The target is a protein of the glyoxalase/bleomycin resistance protein/dioxygenase family. Its site is a stretch of beta strands and neighbouring loops, rich in aromatic and methionine side chains, with a few acidic ones among them.

Target sequence: MKAVHPYLNFSGNTEEAFAFYQSVFGGEVFGVMRFRDFPDNAMNVPEGDLDKIAHIALPLGQGTVLMGTDALSSLGQTLRMGNNAYIYLEADSAEEAQGLFSALAEGGHTEMPLQRVEWAERYGVCTDKFGVQWMVGYTGDAGQAAAQ

The starting design is a 93-residue helical minibinder that meets this site with its second and third helices.

Starting sequence: SAREELIRRLFAELFPEQAAQEEQEEMDELDRQPESIGAAFMSKMTTLLMKVLAKSNDSEAELRKKIRKFIKFLFKKEKKMRKEYKRVMRKMQ

In silico complex, binder last:
Amino acid sequence: MKAVHPYLNFSGNTEEAFAFYQSVFGGEVFGVMRFRDFPDNAMNVPEGDLDKIAHIALPLGQGTVLMGTDALSSLGQTLRMGNNAYIYLEADSAEEAQGLFSALAEGGHTEMPLQRVEWAERYGVCTDKFGVQWMVGYTGDAGQAAAQ
Amino acid sequence: SAREELIRRLFAELFPEQAAQEEQEEMDELDRQPESIGAAFMSKMTTLLMKVLAKSNDSEAELRKKIRKFIKFLFKKEKKMRKEYKRVMRKMQ
């Protein structure tokens, strides 16, 4: 296996979501493509959908890239935001874990506040304001203590 | 369906033609890092187009023209995307 990349779908607000993710994770979005960019309106979308995001990317680090697209009803796409998938983030420090969690949870919903657990110095779970679910952790030395 | 199978066969014919033309270009180590990113982009855009074309009433000749033009466009965009990725990664360190 060469890589794993999350590819997310949104209901027309992918551009706003990725501006938010850039503010959380830093870096710079790249590969931005709108439905208008296809020659001759190849995707055959109505005028109201032409400026929506066909593809966008944001590097997250360690070779992982967060990607997104607008799921359009005009293309027959039905988007349902579920509760069955999470993106796990392992932070380099407790401070980074807190910063990521606080930023991701803003305007969203906290399922589990960021806290110490038996296997990690920090662990928390939230759904962001765009409906994406996150697990944020910092393992630290807690994972080693269980082996004693 | 028969229409979906026709569209798949046209992609199977036309994609390798364009890919062989693009393979004349030399790749360096930085190009290998964006390969999976380009593959995700190509796969997603191709899947979307196949769904759009499946709903159309285009003849086989019209489908062939549209698919060829789309594939050429995708390779051009994928190349630009790799350049942007390299630039962004250099700015990050």
């Amino acid at each position: 296996m060469k890589a794993v990349h999350p590819y997310l779908n949104f209901s027309g607000n992918t551009e706003e979501a990725f501006a938010f993710y850039q503010s959380v994770f830093g870096g710079e979005v790249f590969g931005v493509m709108r439905f208008r960019d296809f020659p001759d309106n190849a995707m055959n979308v109505p005028e109201g959908d032409l400026d929506k995001i066909a593809h966008i990317a944001l590097p997250l680090g360690q070779g992982t890239v967060l990607m997104g697209t607008d799921a359009l009803s005009s293309l027959g796409q039905t988007l349902r935001m579920g509760n069955n998938a999470y993106i796990y983030l392992e932070a380099d420090s407790a401070e980074e874990a807190q910063g990521l969690f606080s930023a991701l949870a803003e305007g969203g919903h906290t399922e589990m506040p960021l806290q110490r657990v038996e296997w990690a110095e920090r662990y928390g779970v939230c759904t962001d304001k765009f409906g994406v679910q996150w697990m944020v952790g910092y393992t630290g030395d807690a994972g080693q203590a269980a082996a004693q | 369906s028969a229409r979906e199978e026709l569209i798949r066969r046209l992609f199977a014919e036309l994609f390798p033609e364009q890919a062989a033309q693009e393979e004349q270009e030399e790749m360096d180590e930085l190009d290998r890092q964006p390969e999976s990113i380009g593959a995700a982009f190509m796969s997603k855009m191709t899947t979307l187009l196949m769904k759009v074309l499946a709903k159309s009433n285009d003849s086989e000749a019209e489908l062939r023209k549209k698919i060829r033009k789309f594939i050429k466009f995708l390779f051009k965009k994928e190349k630009k995307m790799r350049k942007e990725y390299k630039r962004v990664m250099r700015k990050m360190q």

All structures and binding outcomes described here come from computation, not measurement. Each trial mutates the current lead, meaning the best design so far, and is compared with it.

## Trial 1

What does K44H/F70M/E84Y do to the starting design?

Result: Computed binding goes down, and the mutations are dropped. On helix 2, His44 hydrogen-bonds to target Thr69, whereas lysine bonded to Asn9. On helix 3, Met70 trades phenylalanine's contacts with target Phe38 and Met43 for Pro39 and Ala42. Tyr84 gives up a bond to the target's Gly31 backbone and reaches Glu28 and Phe30, while binder Arg87 loses its salt bridge to Glu28. Any of these exchanges could be responsible.

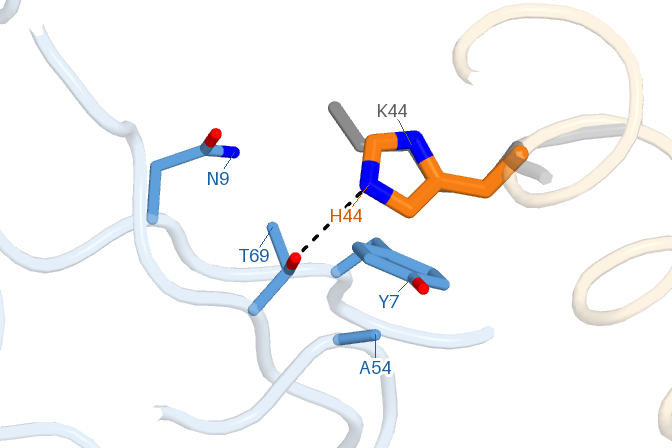
K44H is shown with the old side chain in gray, the new one in orange, and target Tyr7, Asn9, Ala54 and Thr69 in blue. In every panel, a dashed line is a polar contact in that particular model; a bond that most other predictions lack is treated as absent in the text.

## Trial 2

How does A40W/L49P/K69V fare?

Result: The set is expected to hurt and is discarded. Trp40 reaches target Tyr7 as well as Met67, but Pro49 loses target Ala42, and Val69 cannot keep lysine's salt bridge to target Asp40. Proline also lacks the backbone hydrogen that a helix relies on, so it may distort helix 2.

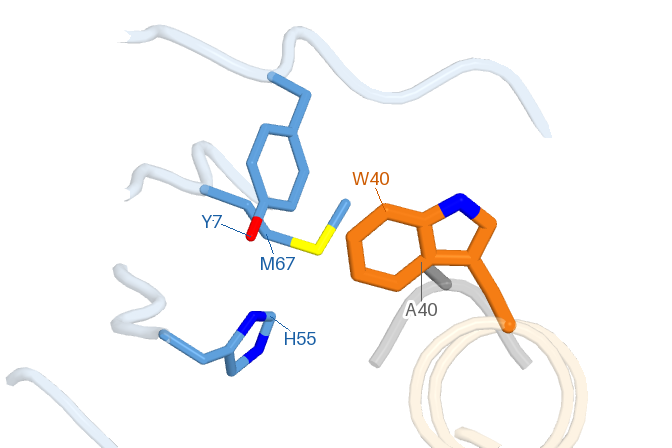
A40W is shown beside target Tyr7, His55 and Met67.

## Trial 3

What follows from A40I/V88N?

Result: Computed binding holds about level, so the current lead stays. Ile40 adds target His5 and Tyr7 to alanine's contact with Met67. On helix 3, Asn88 replaces packing against target Glu28 and Pro59 with a hydrogen bond to the Glu28 backbone. Gains and losses may cancel, or each may be small.

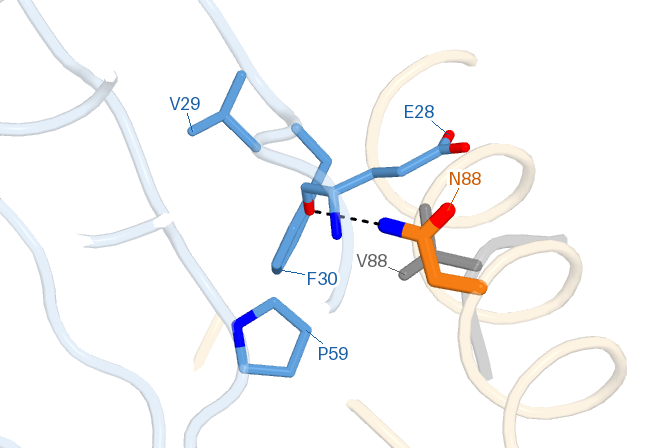
V88N appears with target Glu28, Val29, Phe30 and Pro59.

## Trial 4

What is the effect of S36P/I37V, early in helix 2?

Result: The predicted effect is neutral, and the pair is not kept. Pro36 loses serine's hydrogen bond to target His5 and only grazes His5 and Val65. Val37, though smaller than isoleucine, still meets target Phe30, Val65 and Met67. The serine bond therefore seems dispensable here.

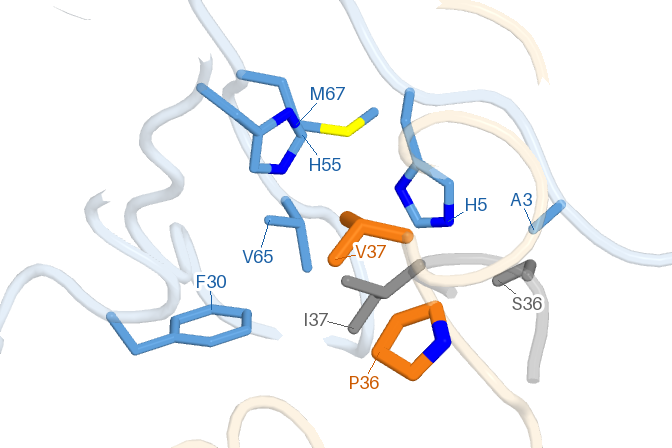
S36P/I37V is shown near target His5, Phe30, Val65 and Met67.

## Trial 5

How does I37L/A40I/R87K compare with the current lead?

Result: Little changes in computed binding, and the lead stands. Leu37 keeps isoleucine's hydrophobic partners and adds target His5, while Ile40 adds target Tyr7. Lys87 retains a positive charge but not arginine's salt bridge to target Glu28. Again, a set with more bulk at position 40 brings no net gain.

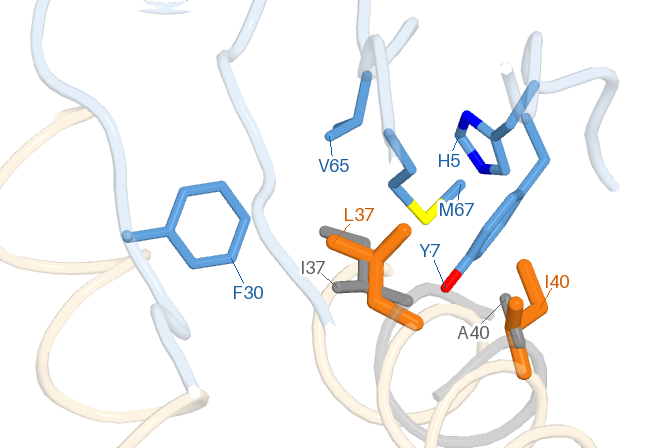
I37L/A40I is drawn with target His5, Tyr7, Phe30, Val65 and Met67.

## Trial 6

What happens with L49Y/K51R/K77Q?

Result: Computed binding goes up, and this design becomes the current lead. On helix 2, Tyr49 lies against target Ala42 and Met43, as leucine did, and Arg51 brushes target Leu75 and Gln77, where lysine had no lasting contact. The binder's own Gln77, on helix 3, stays against target Met33. A broad ring may cover the loop better, or arginine's reach may help, but neither is tested alone.

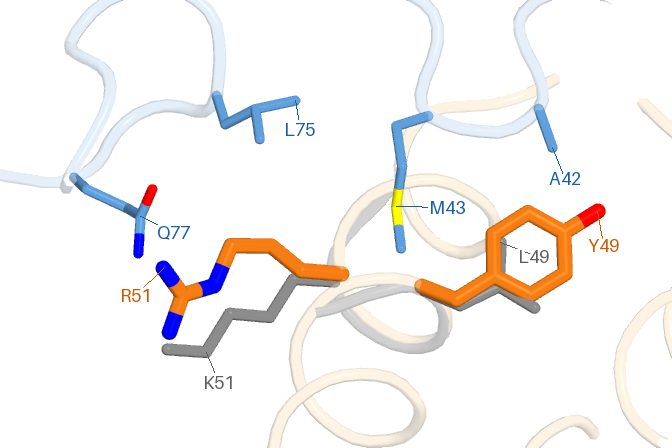
L49Y/K51R is shown with target Ala42, Met43, Leu75 and Gln77.

## Trial 7

What does I37V/N57G do?

Result: It is expected neither to help nor to hurt, and is set aside. Val37 holds target Phe30 and Val65 but loses His5 and Met67, which isoleucine reaches in the current lead. Binder position 57 lies in a loop and does not engage the target as either residue.

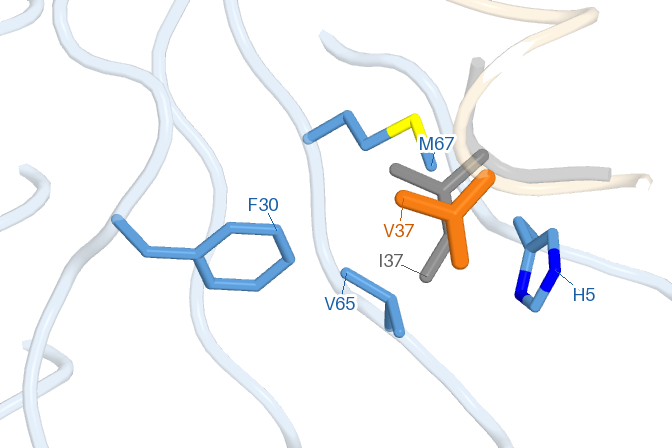
I37V appears beside target His5, Phe30, Val65 and Met67.

## Trial 8

How does the design respond to L48Y/K69Q/Y85R?

Result: Computed binding is about the same, so nothing carries forward. Tyr48 keeps leucine's contacts with target Phe35, Met43 and Leu75, reaches target Gln77, and hydrogen-bonds to Thr69 and the Asp70 backbone. Gln69 loses target Pro39 and the Asp40 salt bridge, while Arg85 rests on target Phe30 as tyrosine did. The new bonds may only offset the lost charge pair.

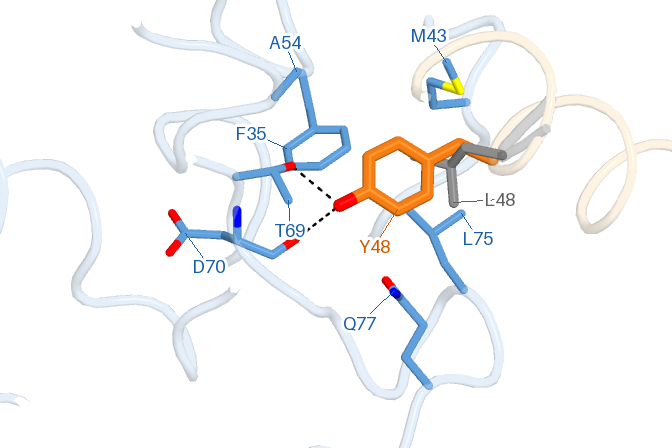
L48Y is shown among target Phe35, Met43, Thr69, Asp70, Leu75 and Gln77.

## Trial 9

What comes of F70V/Q77M in helix 3?

Result: The lead is retained, with no clear shift in computed binding. Val70 keeps target Phe38 but falls short of Met43, and Met77 takes over glutamine's contact with target Met33. Binder Met45 and Leu74 gain contacts nearby, perhaps compensating for the missing ring.

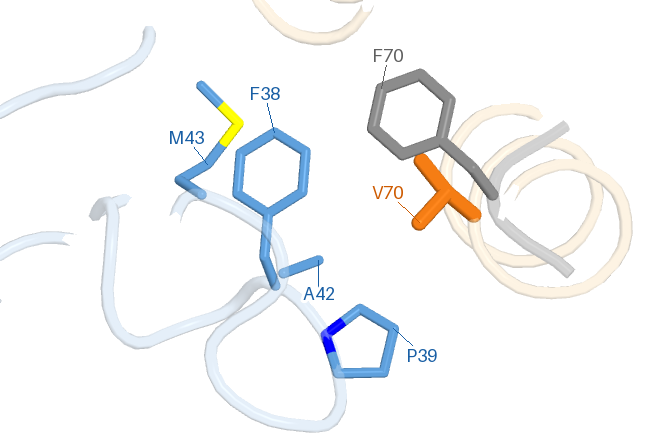
F70V is drawn with target Phe38, Pro39, Ala42 and Met43.

## Trial 10

What is predicted for F15L/Q21L/Q77E?

Result: The predicted effect is negligible, and the lead is unchanged. Binder positions 15 and 21 sit in helix 1, without stable target contacts before or after. Glu77 still leans on target Met33, suggesting that this contact depends on the side chain's carbon stem more than its charge.

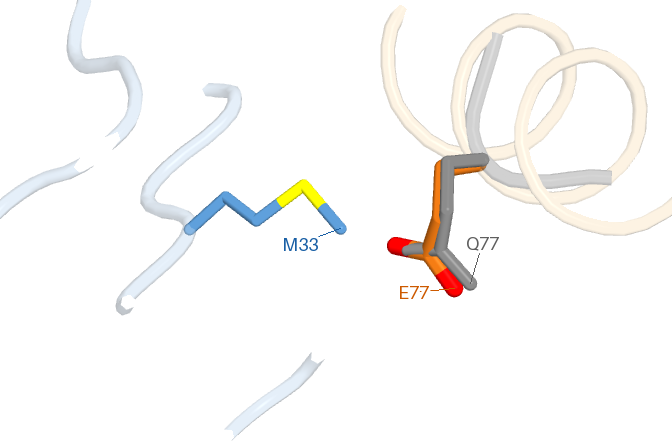
Q77E is shown next to target Met33.

## Trial 11

How does Y49F/M81V/E84T fare?

Result: The predicted effect is negative, so the set is dropped. Phe49 preserves tyrosine's contacts with target Ala42 and Met43. On helix 3, Val81 keeps target Phe30 but loses Gly31 and His55, and Thr84 touches Phe30 instead of bonding to the Gly31 backbone. These shorter, beta-branched residues reach less far and suit helices less well. They are plausible causes, though the lost tyrosine hydroxyl cannot be excluded.

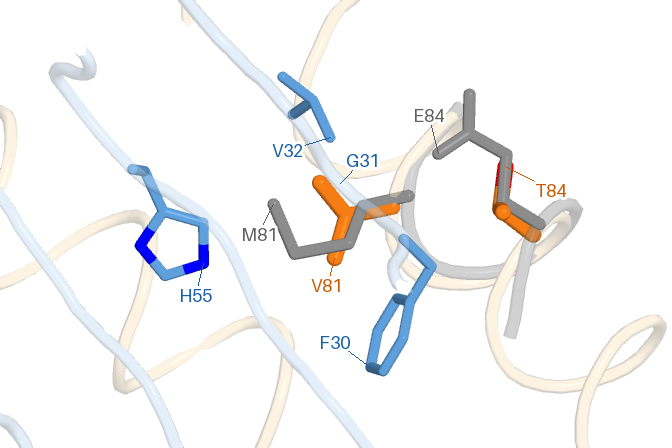
M81V/E84T appears with target Phe30, Gly31, Val32 and His55.

## Trial 12

What happens with I37V/Q77R?

Result: Computed binding barely moves, and neither mutation is adopted. Val37 loses target Met67. Arg77 keeps target Met33 and adds a salt bridge to Asp37 and a hydrogen bond to the Val32 backbone. Such polar links compete with water, which may explain why they bring no evident benefit.

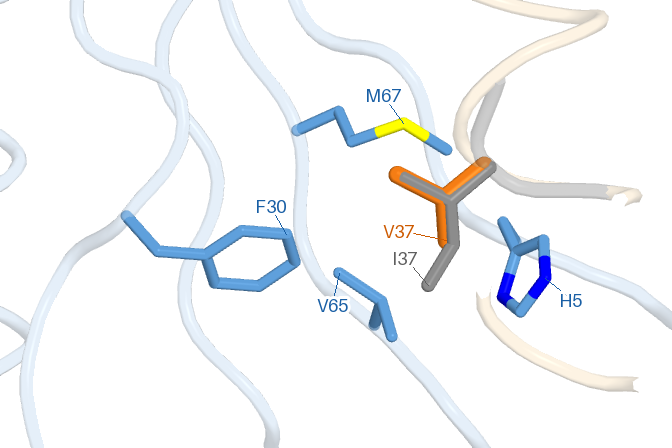
I37V is drawn with target His5, Phe30, Val65 and Met67.

## Trial 13

What is the effect of A20G/I37V?

Result: The pair is expected to help, and both mutations enter the current lead. Gly20 in helix 1, like alanine, has no persistent target contact. Val37 matches isoleucine's contacts with target His5, Phe30, Val65 and Met67, and binder Val88 regains target Pro59. The contacts do not really explain the gain, especially as earlier sets containing I37V were neutral.

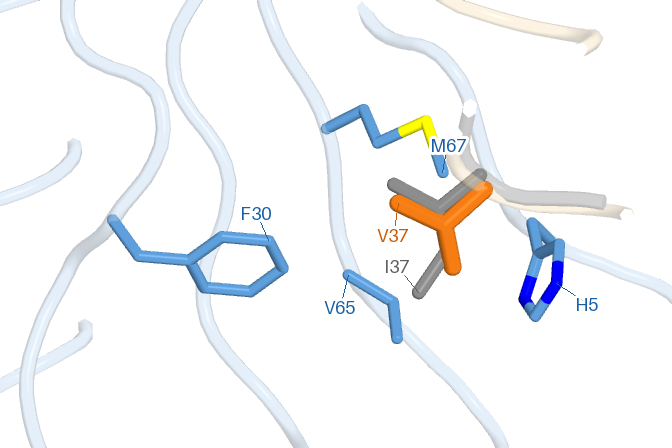
I37V is shown near target His5, Phe30, Val65 and Met67.

## Trial 14

What follows from T47S/S59N?

Result: Computed binding is essentially unchanged, and the lead stays. Neither binder position 47 in helix 2 nor loop position 59 holds on to the target before or after, consistent with little effect from these mild polar swaps.

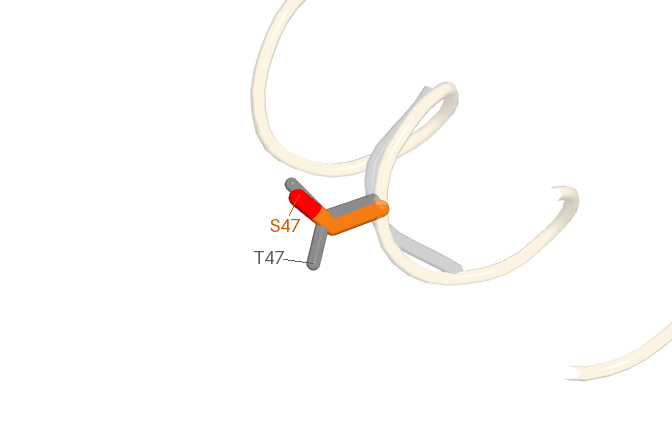
T47S is shown with no target residue close enough to draw.

## Trial 15

How does P34F/M50E compare with the current lead?

Result: Computed binding goes up, and both helix 2 mutations are kept. Phe34 lightly contacts target Phe30, where proline had no steady partner, while position 50 remains disengaged. An added aromatic contact or a more water-friendly residue at 50 might contribute, but so slight a contact change leaves the cause uncertain.

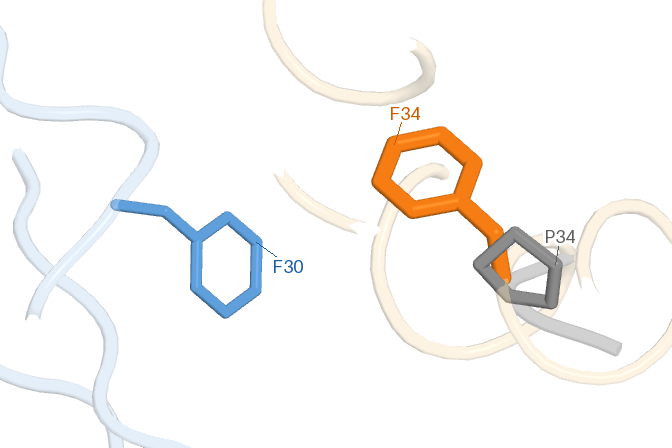
P34F appears beside target Phe30.

## What the target favors

The best design carries A20G/P34F/I37V/L49Y/M50E/K51R/K77Q. Its predicted binding is far better than the starting design's, and its interface is modelled with confidence.

Final sequence: SAREELIRRLFAELFPEQAGQEEQEEMDELDRQFESVGAAFMSKMTTLYERVLAKSNDSEAELRKKIRKFIKFLFKQEKKMRKEYKRVMRKMQ

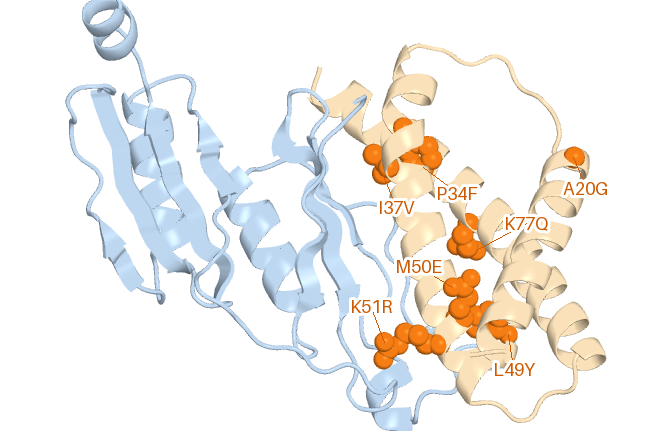
The whole final complex is shown with the target in pale blue, the binder in pale orange, and side chains that differ from the start as orange spheres.

The predictions favor a broad hydrophobic face. On helix 2, a medium aliphatic residue at 37 meets target Phe30, Val65 and Met67, and alanine suffices at 40. Binder Phe41 and Met45 cover target Met33, Phe38 and His55, while binder Leu48, Tyr49 and Val52 gather around target Met43. On helix 3, Phe70 and Phe73 meet target Phe38, the long Met81 reaches target Gly31 and His55, and Val88, Met89 and Met92 surround target Pro59.

Long polar side chains complete the modelled interface. Binder Lys44 lies along target Tyr7 and Thr69, Lys69 pairs with target Asp40, and Arg87 and Lys91 pair with target Glu28. Binder Arg51 and Glu84 hydrogen-bond to the target backbone, and position 77 accepts varied long side chains.

Because mutations always came in groups, the cautions are inferences. The predictions favor avoiding proline in the middle of helix 2, short branched residues at 81 and 84, and the combined replacement K44H/F70M/E84Y. They also argue against relying on extra hydrogen bonds or salt bridges alone to raise computed binding.